# Nanobody variants against a Xanthomonadales cysteine methyltransferase

Target, a cysteine methyltransferase from Xanthomonadales (possibly one domain of it): MKDMKSPLDFAHPGICRVIQSIPRGRVASYGEIAARAGLPRRARLVGRVLREADASLALPWHRVVRADGCLAFAPGSVAFIEQRRRLSREGIEMTGRRVDLRRFGWQHDLDAELWAPTDA

Starting nanobody (VHH, 119 residues): EVQLVESGGGLVQPGGSLTLSCAASGFTFSSYNMAWYRQAPGKKRELVAGIFYDGGTYYMDSVKGRFTISRDNAKNSVYLQMNSLRAEDTAVYYCAAQNHGNPNSPPYWGQGTLVTVSS

The predicted pose of the binder on its target:
């Protein structure tokens, strides 16, 4: 008898790792996460991973938004209110249900590239 | 088995007060956001107030200043103190629990307790 967690808890470690890497104070879209995980066009898979991930992974689900910056949860739902609260605590401003991705979108870590060894 | 059992509903006059309780079992209560919803006859169920797993609270505008939500993690319970009740508060009140670590998980619901505000 299998005594295993859902296969999705561990079947998509690349997607989970990308989600966990979204910096505090930044957001990323489902499509961007998929692309960074090496799975372009698999934005729906990111959504499934978020729905089925074990809570013990403590994924920063609140940093994931739609491509237009809108939160995926219905306004007035508990999940929407919690996401807004978590984003606000990280200094992320919203207009209505939308986060401005030009201001708060995830950016490549340019400083890490600048300090990387050039002869390595 | 998960259970949410509401109690404390009843008939009260306008301007009166009532305390609702919700006793929870079958899950790690301290990891859940708790909320009260209500449904008046012929209307959709609406969120009333909530309390996050870490104790922060929020209220719909129609009840701010009159209702207070609280939780006691040692007793696995959430409460709604309702003051200055109005006829428009008449509804079945439901306790709901949402896993804060995975908001896409279906919430748990209680069976509801009736509050009637009438002269």
């Amino acid at each position: 008898m299998k005594d295993m967690k859902s296969p999705l808890d561990f079947a998509h470690p690349g997607i989970c790792r990308v989600i966990q890497s979204i910096p505090r104070g930044r957001v990323a879209s489902y499509g961007e996460i998929a692309a960074r995980a090496g799975l372009p066009r698999r934005a729906r898979l990111v959504g499934r991973v978020l729905r089925e991930a074990d809570a013990s992974l403590a994924l920063p689900w609140h940093r994931v938004v739609r491509a237009d910056g809108c939160l995926a949860f219905a306004p007035g739902s508990v999940a929407f209110i919690e996401q807004r609260r978590r984003l606000s605590r990280e200094g992320i401003e919203m207009t209505g249900r939308r986060v401005d991705l030009r201001r708060f979108g995830w950016q490549h870590d340019l400083d890490a590239e600048l300090w990387a060894p050039t002869d390595a | 088995e998960v259970q949410l059992v509401e109690s404390g509903g009843g008939l009260v006059q306008p301007g009166g007060s009532l305390t609702l309780s919700c006793a929870a079992s079958g899950f790690t209560f301290s990891s859940y956001n708790m909320a009260w919803y209500r449904q008046a006859p012929g209307k959709k169920r609406e969120l009333v107030a909530g309390i996050f797993y870490d104790g922060g609270t929020y209220y719909m505008d129609s009840v701010k200043g009159r209702f207070t939500i609280s939780r006691d993690n040692a007793k696995n319970s959430v409460y709604l103190q309702m003051n200055s009740l109005r006829a428009e508060d008449t509804a079945v009140y439901y306790c709901a629990a949402q896993n804060h670590g995975n908001p896409n998980s279906p919430p748990y619901w209680g069976q509801g307790t009736l509050v009637t505000v009438s002269s």

The site is mostly helical. On one side, the target presents hydrophobic V78 and I81 beside charged E82, R85, R86 and R89. The other side includes the target's L50 to A55 stretch and its aromatic W61 and F73. Numbering is sequential along each chain and follows no antibody scheme, and residues belong to the nanobody unless marked as the target's.

In the starting design, N33 of CDR1 hydrogen-bonds to target E82 and joins Y37 and Q98 against target V78. In CDR2, F52 lies across target I81, E82 and R85, Y58 rests on target I81, and D54 forms salt bridges with target R85 and R89. CDR3 residues H100 to N104 reach target R51, A53, W61, F73 and R86.

All structures and binding outcomes here are computed, and none comes from a measurement. Each round is built from and compared with the template, meaning the best design so far.

Round 1. From what the model says, H100F likely diminishes binding greatly. H100 hydrogen-bonds through its backbone to target W61 and R86, and through its side chain to the same arginine. Phenylalanine keeps a ring but has no polar side-chain atoms, which may suit this charged spot poorly. The variant cannot be placed reliably on the target, so its contacts are unknown.

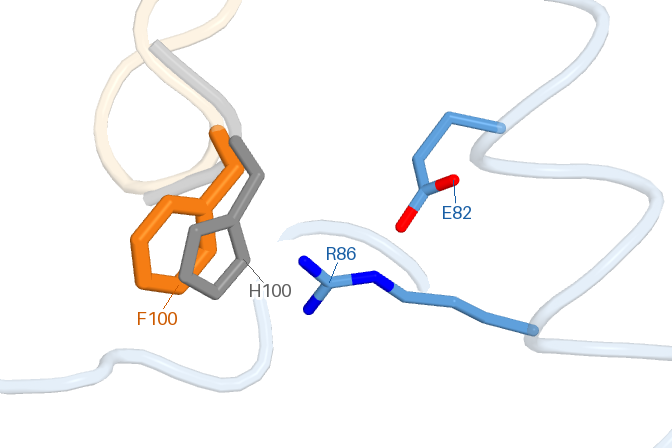
H100F beside target E82 and R86, with the old side chain in gray, the new one in orange and target residues in blue. Dashes in these pictures mark polar contacts in a single prediction; the discussion ignores those that don't recur across predictions.

Round 2. The N104Y variant, built from the template, is predicted to be the stronger binder. N104 touches target R51 and F73. Tyrosine keeps both, reaches target L50 and hydrogen-bonds to target Y30. Its ring plausibly covers nonpolar surface that asparagine is too short to reach, while still offering a polar tip. N104Y is carried forward.

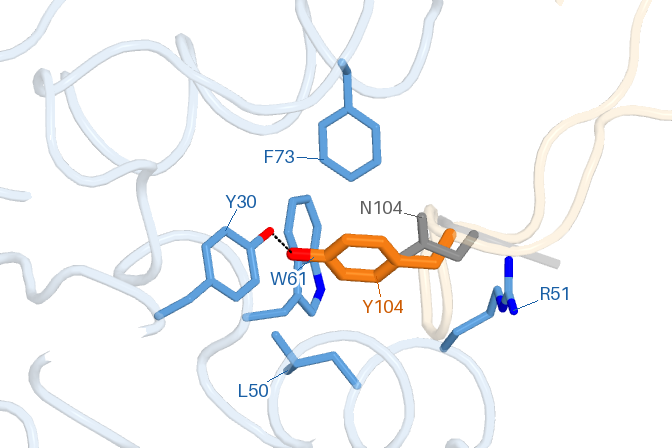
N104Y among target Y30, L50, R51, W61 and F73.

Round 3. Predicted affinity following Y58G turns out far lower. Y58 lies against target I81, and glycine leaves no side chain to cover that hydrophobic residue. No dependable binding arrangement emerges. The lost packing is a likely cause, though a more flexible backbone could also contribute.

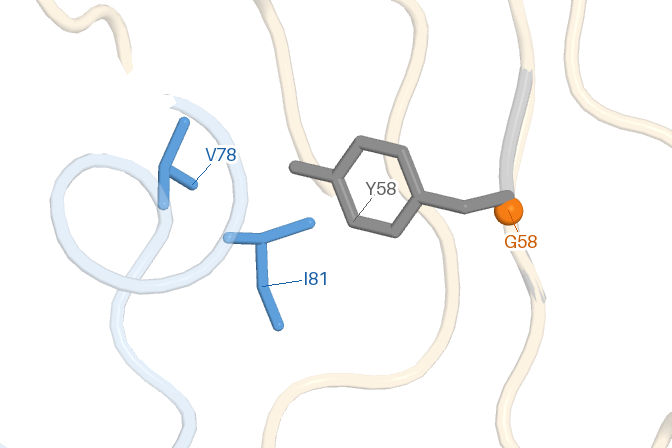
Y58G with target V78 and I81.

Round 4. The A35W variant shows better predicted binding. In CDR1, A35 only grazes target V78, whereas tryptophan packs against it, and framework L47 now meets the same valine. Fuller burial of the valine appears to outweigh two lost contacts, F52 with target I81 and P103 with target A79. The template now carries A35W and N104Y.

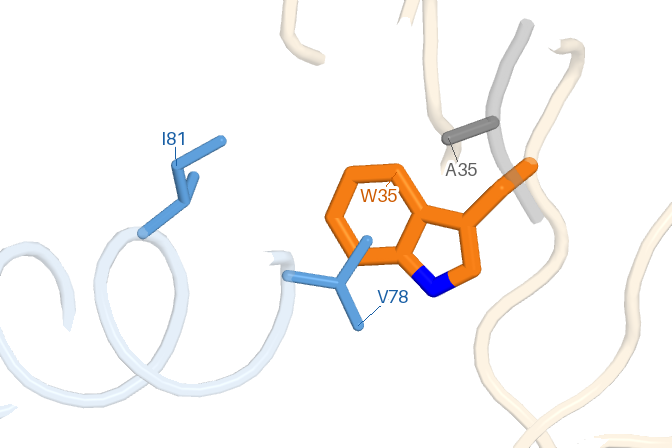
A35W next to target V78 and I81.

Round 5. The variant combining W35Y, F52N and Y58R is predicted to be strongly affinity-lowering. In the template, W35 covers target V78, F52 meets target E82 and R85, and Y58 covers target I81. The variant has no trustworthy pose. Disturbing so much aromatic packing along one helix may explain this, but no single replacement can be blamed.

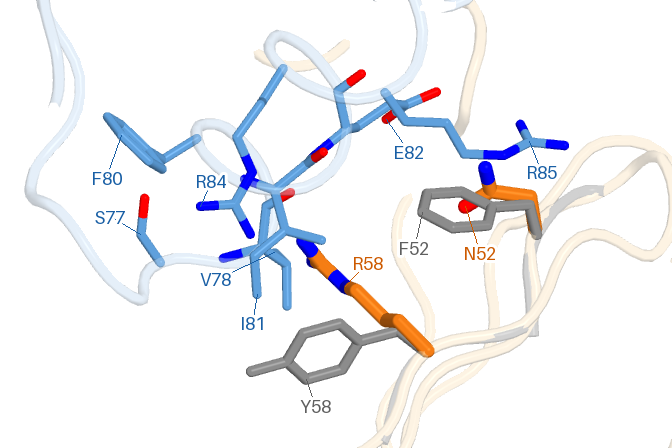
F52N and Y58R, laid onto the earlier design's pose, with target S77, V78, F80, I81, E82, R84 and R85.

Round 6. According to the model, F52Y likely weakens binding by a wide margin. Tyrosine rests on target E82 and R85 just as phenylalanine does, while the H100 backbone loses its hydrogen bond to target W61. The local contacts do not explain so large a penalty for one added hydroxyl.

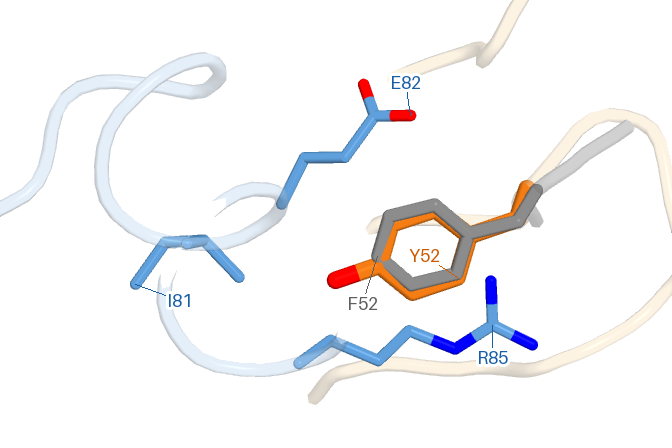
F52Y alongside target I81, E82 and R85.

Round 7. Made from the template, the G101A variant is the weaker binder in the prediction. Both glycine and alanine make only glancing contact with target A55 and W61, but neighboring N102 loses its hydrogen bond to the backbone of target R51. The methyl group may nudge the loop without earning a useful contact in return.

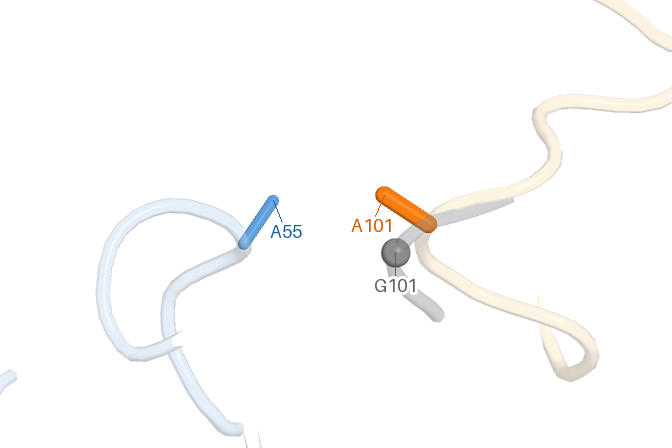
G101A near target A55.

Round 8. Computed affinity following H100F, now on the template with W35 and Y104, turns out much lower. The backbone at position 100 keeps its hydrogen bond to target R86 but loses the one to target W61, and N102 lets go of the backbone of target R51. W35 gains contact with target I81. The pattern suggests that a side-chain replacement can unsettle the hydrogen bonds of the surrounding loop.

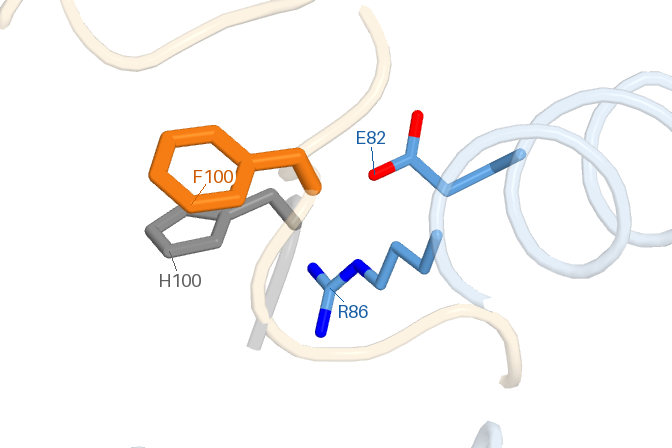
H100F with target E82 and R86.

Round 9. The Y58L variant shows poorer modelled binding. Leucine is hydrophobic but hardly reaches target I81, which tyrosine covers. W35 and F52 pick up that isoleucine, and Y37 takes over from L47 at target V78. Meanwhile F52 loses target E82, and H100 loses its bond to target W61. Together with Y58G, this suggests that reach matters at position 58.

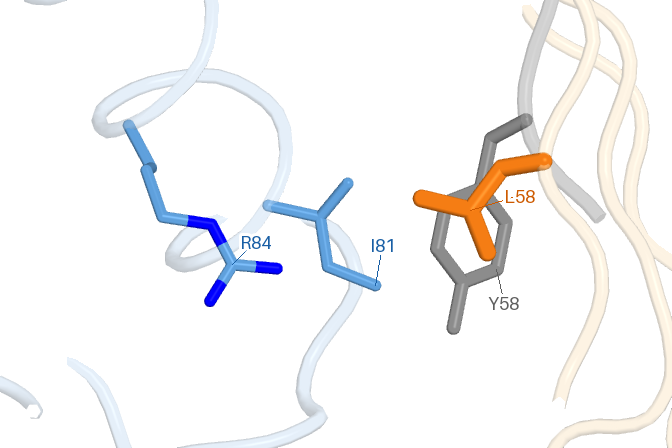
Y58L beside target I81 and R84.

Round 10. The model classes F52S as sharply affinity-lowering. The F52 ring lies against target E82 and R85, whose side chains have nonpolar stems beneath their charged ends. Serine is probably too small and polar to stand in for it, although the variant's placement is too uncertain to show new contacts.

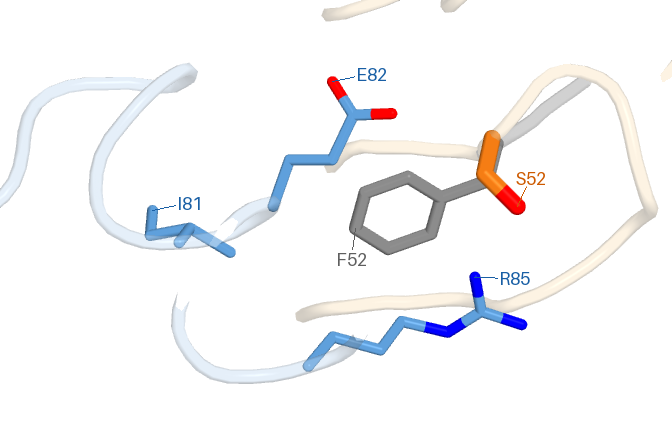
F52S, superposed on the earlier design's pose, with target I81, E82 and R85.

Round 11. From what the model says, W35A, H100K and G101N together likely leave binding about the same. Alanine gives up most of the contact with target V78, and lysine preserves the backbone hydrogen bonds to target W61 and R86. N101 packs against target A55 and A58 and bonds to the backbone of the former. Elsewhere, F52 regains target I81 and N102 loses its bond to target A53. Since round 4 favors tryptophan at 35, the two CDR3 replacements may jointly offset its removal. The template is unchanged.

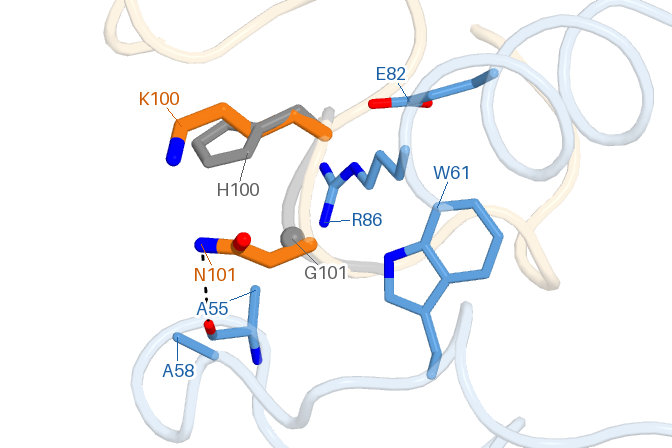
H100K and G101N among target A55, A58, W61, E82 and R86.

Round 12. The D54G variant is expected to be a far weaker binder than the template. D54 forms a salt bridge with target R85, while glycine holds no lasting contact. N102 also loses its bond to the backbone of target A53. New packing of W35 on target I81 and Y37 on target V78 does not compensate, which suggests that the charge pair matters.

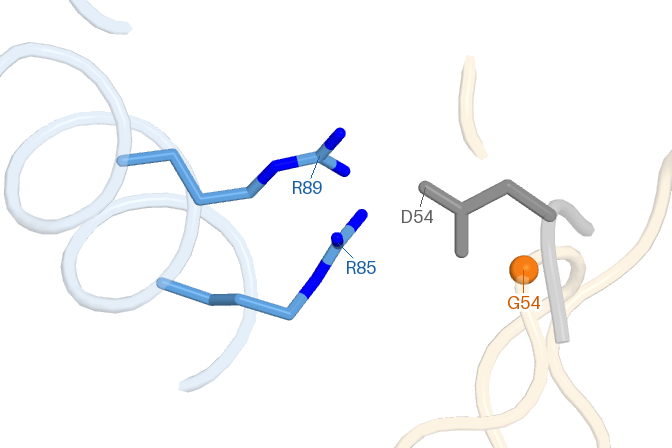
D54G with target R85 and R89.

Round 13. Modelled affinity after Y104I comes out far lower. In this template, Y104 spreads over target L50, R51 and F73, and with isoleucine the model finds no convincing complex. A branched aliphatic side chain may fit this surface much less well than a flat ring, so hydrophobicity alone seems insufficient.

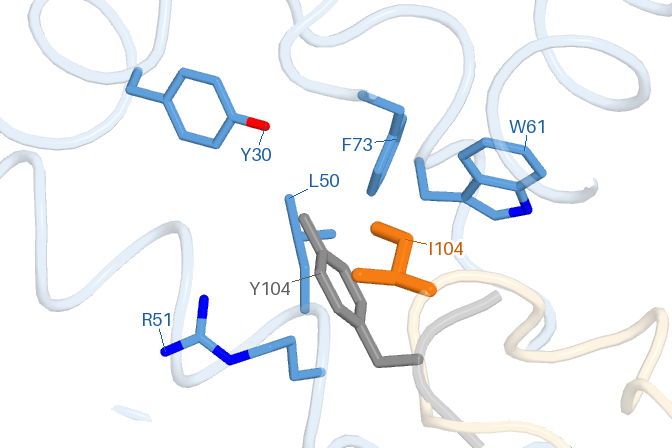
Y104I among target Y30, L50, R51, W61 and F73.

Round 14. The Y104A variant shows poorer binding in the model. Alanine still touches target R51 but gives up target L50 and F73, while P103 gains target A79. The missing ring contacts probably account for the drop. The penalty is milder than with isoleucine, perhaps because a small side chain is easier to accommodate than a badly shaped one.

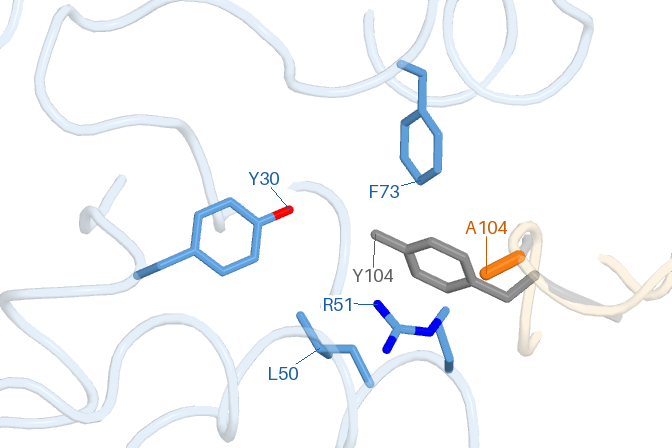
Y104A with target Y30, L50, R51 and F73.

Round 15. Variant F52W is predicted to be strongly affinity-lowering. Tryptophan keeps the contact with target R85, adds target I81 and hydrogen-bonds to target E82, and Y37 gains target V78. However, H100 loses its bond to target W61, and N102 loses its bonds to the backbone of target R51 and A53. The larger ring may shift the nanobody, gaining local contacts at the expense of CDR3.

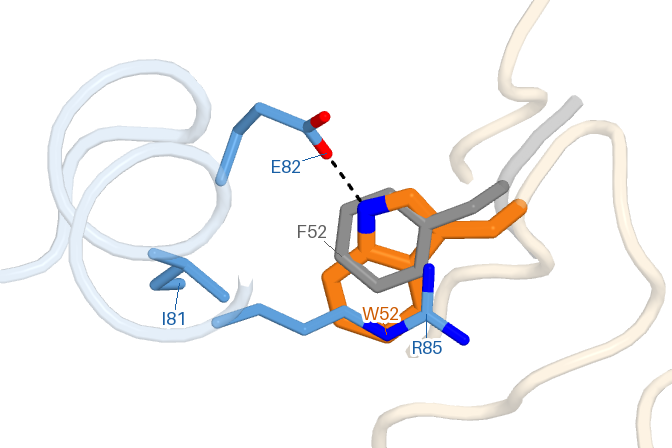
F52W next to target I81, E82 and R85.

Round 16. By the model's account, F52E likely diminishes binding severely. Glutamate could in principle pair with target R85, but it removes the ring that lies on that residue and brings a negative charge close to target E82. Either effect could be responsible, and there is no reliable pose to distinguish them.

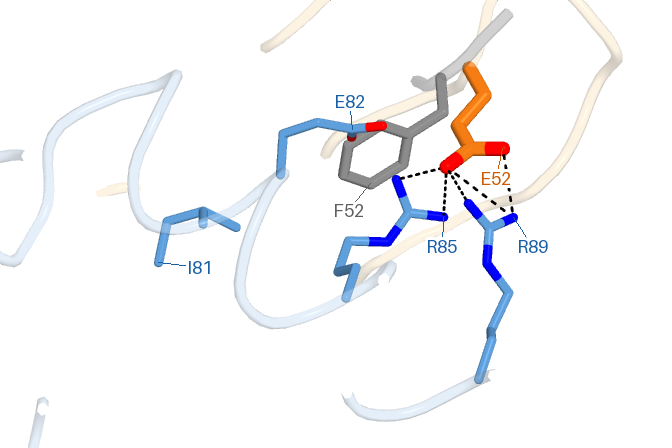
F52E with target I81, E82, R85 and R89.

Round 17. Built from the template, the W35L variant is the weaker predicted binder. Leucine contacts target V78 as tryptophan does, and no other contact changes, so the contacts alone do not explain the result. The broader indole may simply bury the valine more fully, which would also fit its advantage over alanine.

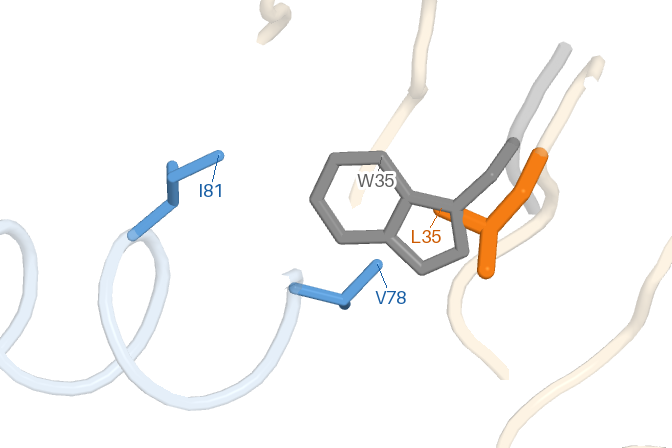
W35L beside target V78 and I81.

Round 18. Expected affinity following N33L turns out much lower. N33 hydrogen-bonds to target E82. Leucine is similar in size but cannot make that bond, and it merely brushes target V78. The likely cost is a carboxylate left at the interface without this polar partner.

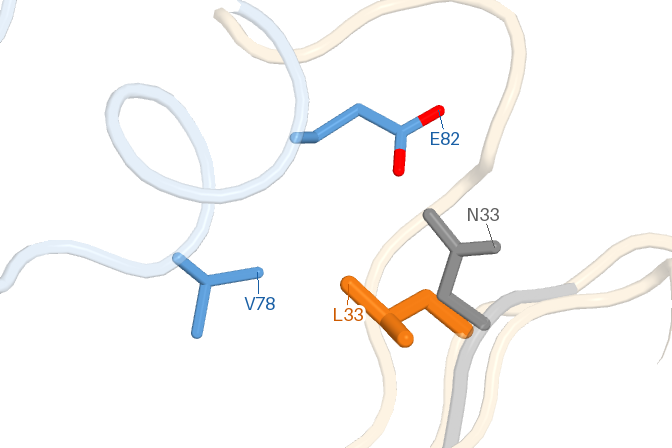
N33L near target V78 and E82.

Round 19. The variant with G101N, N102R and S105D shows better predicted binding. N101 packs against target A55 and A58, where glycine offers little contact. R102 keeps what N102 provides, namely hydrogen bonds to the backbone of target R51 and A53 and contact with target A55. Neither serine nor aspartate at 105 engages the target consistently. The packing at 101 is the clearest difference, but no variant isolates it, so the gain belongs to the set. All three are carried forward.

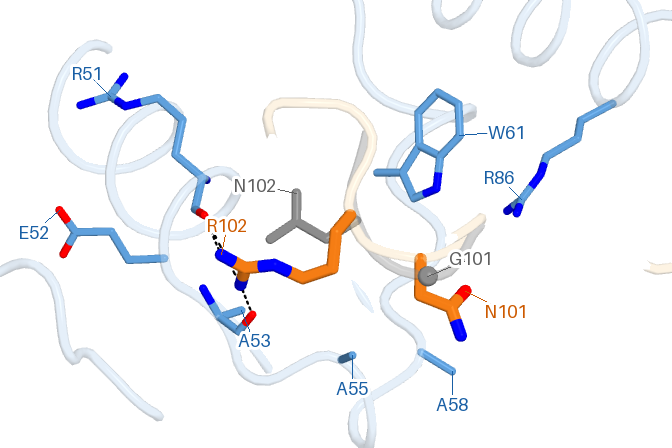
N102R and G101N among target R51, E52, A53, A55, A58, W61 and R86.

The best design of the series is the round 19 variant, carrying A35W, G101N, N102R, Y at 104 from N104Y, and S105D. It is predicted to bind far better than the starting nanobody, and its interface is modelled with confidence.

Final sequence: EVQLVESGGGLVQPGGSLTLSCAASGFTFSSYNMWWYRQAPGKKRELVAGIFYDGGTYYMDSVKGRFTISRDNAKNSVYLQMNSLRAEDTAVYYCAAQNHNRPYDPPYWGQGTLVTVSS

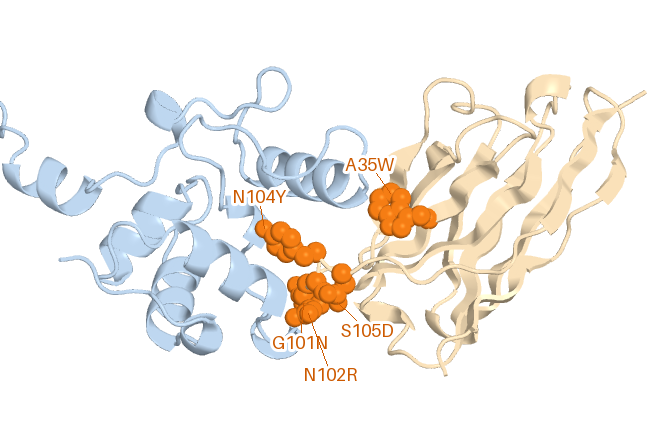
The whole final complex, with the target in pale blue, the nanobody in pale orange and side chains that differ from the start as orange spheres.

Along the target helix running from V78 to R89, the predictions favor aromatic packing combined with matched polar partners. Tryptophan at 35 covers target V78 with help from L47, and tyrosine at 58 covers target I81. Position 52 is especially selective, with phenylalanine on target E82 and R85 faring far better than tyrosine, tryptophan, serine or glutamate. A hydrogen-bond donor at 33 suits target E82, and an acidic side chain at 54 suits target R85 and R89.

In CDR3, the predictions favor tyrosine at 104, which lies on target L50, R51 and F73 and can hydrogen-bond to target Y30. Beside it, P103, which is never varied, contacts target W61 and F73. Histidine at 100 supports backbone bonds to target W61 and R86, as does lysine in the one combination tried. N101, R102 and D105 are favored as a group, with the first two holding the target's R51 to A58 stretch.

The predictions argue against shrinking the aromatics at 35, 58 and 104, replacing F52 even with a close relative, and removing the charge at 54. They also disfavor leucine at 33, phenylalanine at 100 and alanine at 101. Extra packing along the helix is a poor trade when it comes with the loss of CDR3 hydrogen bonds.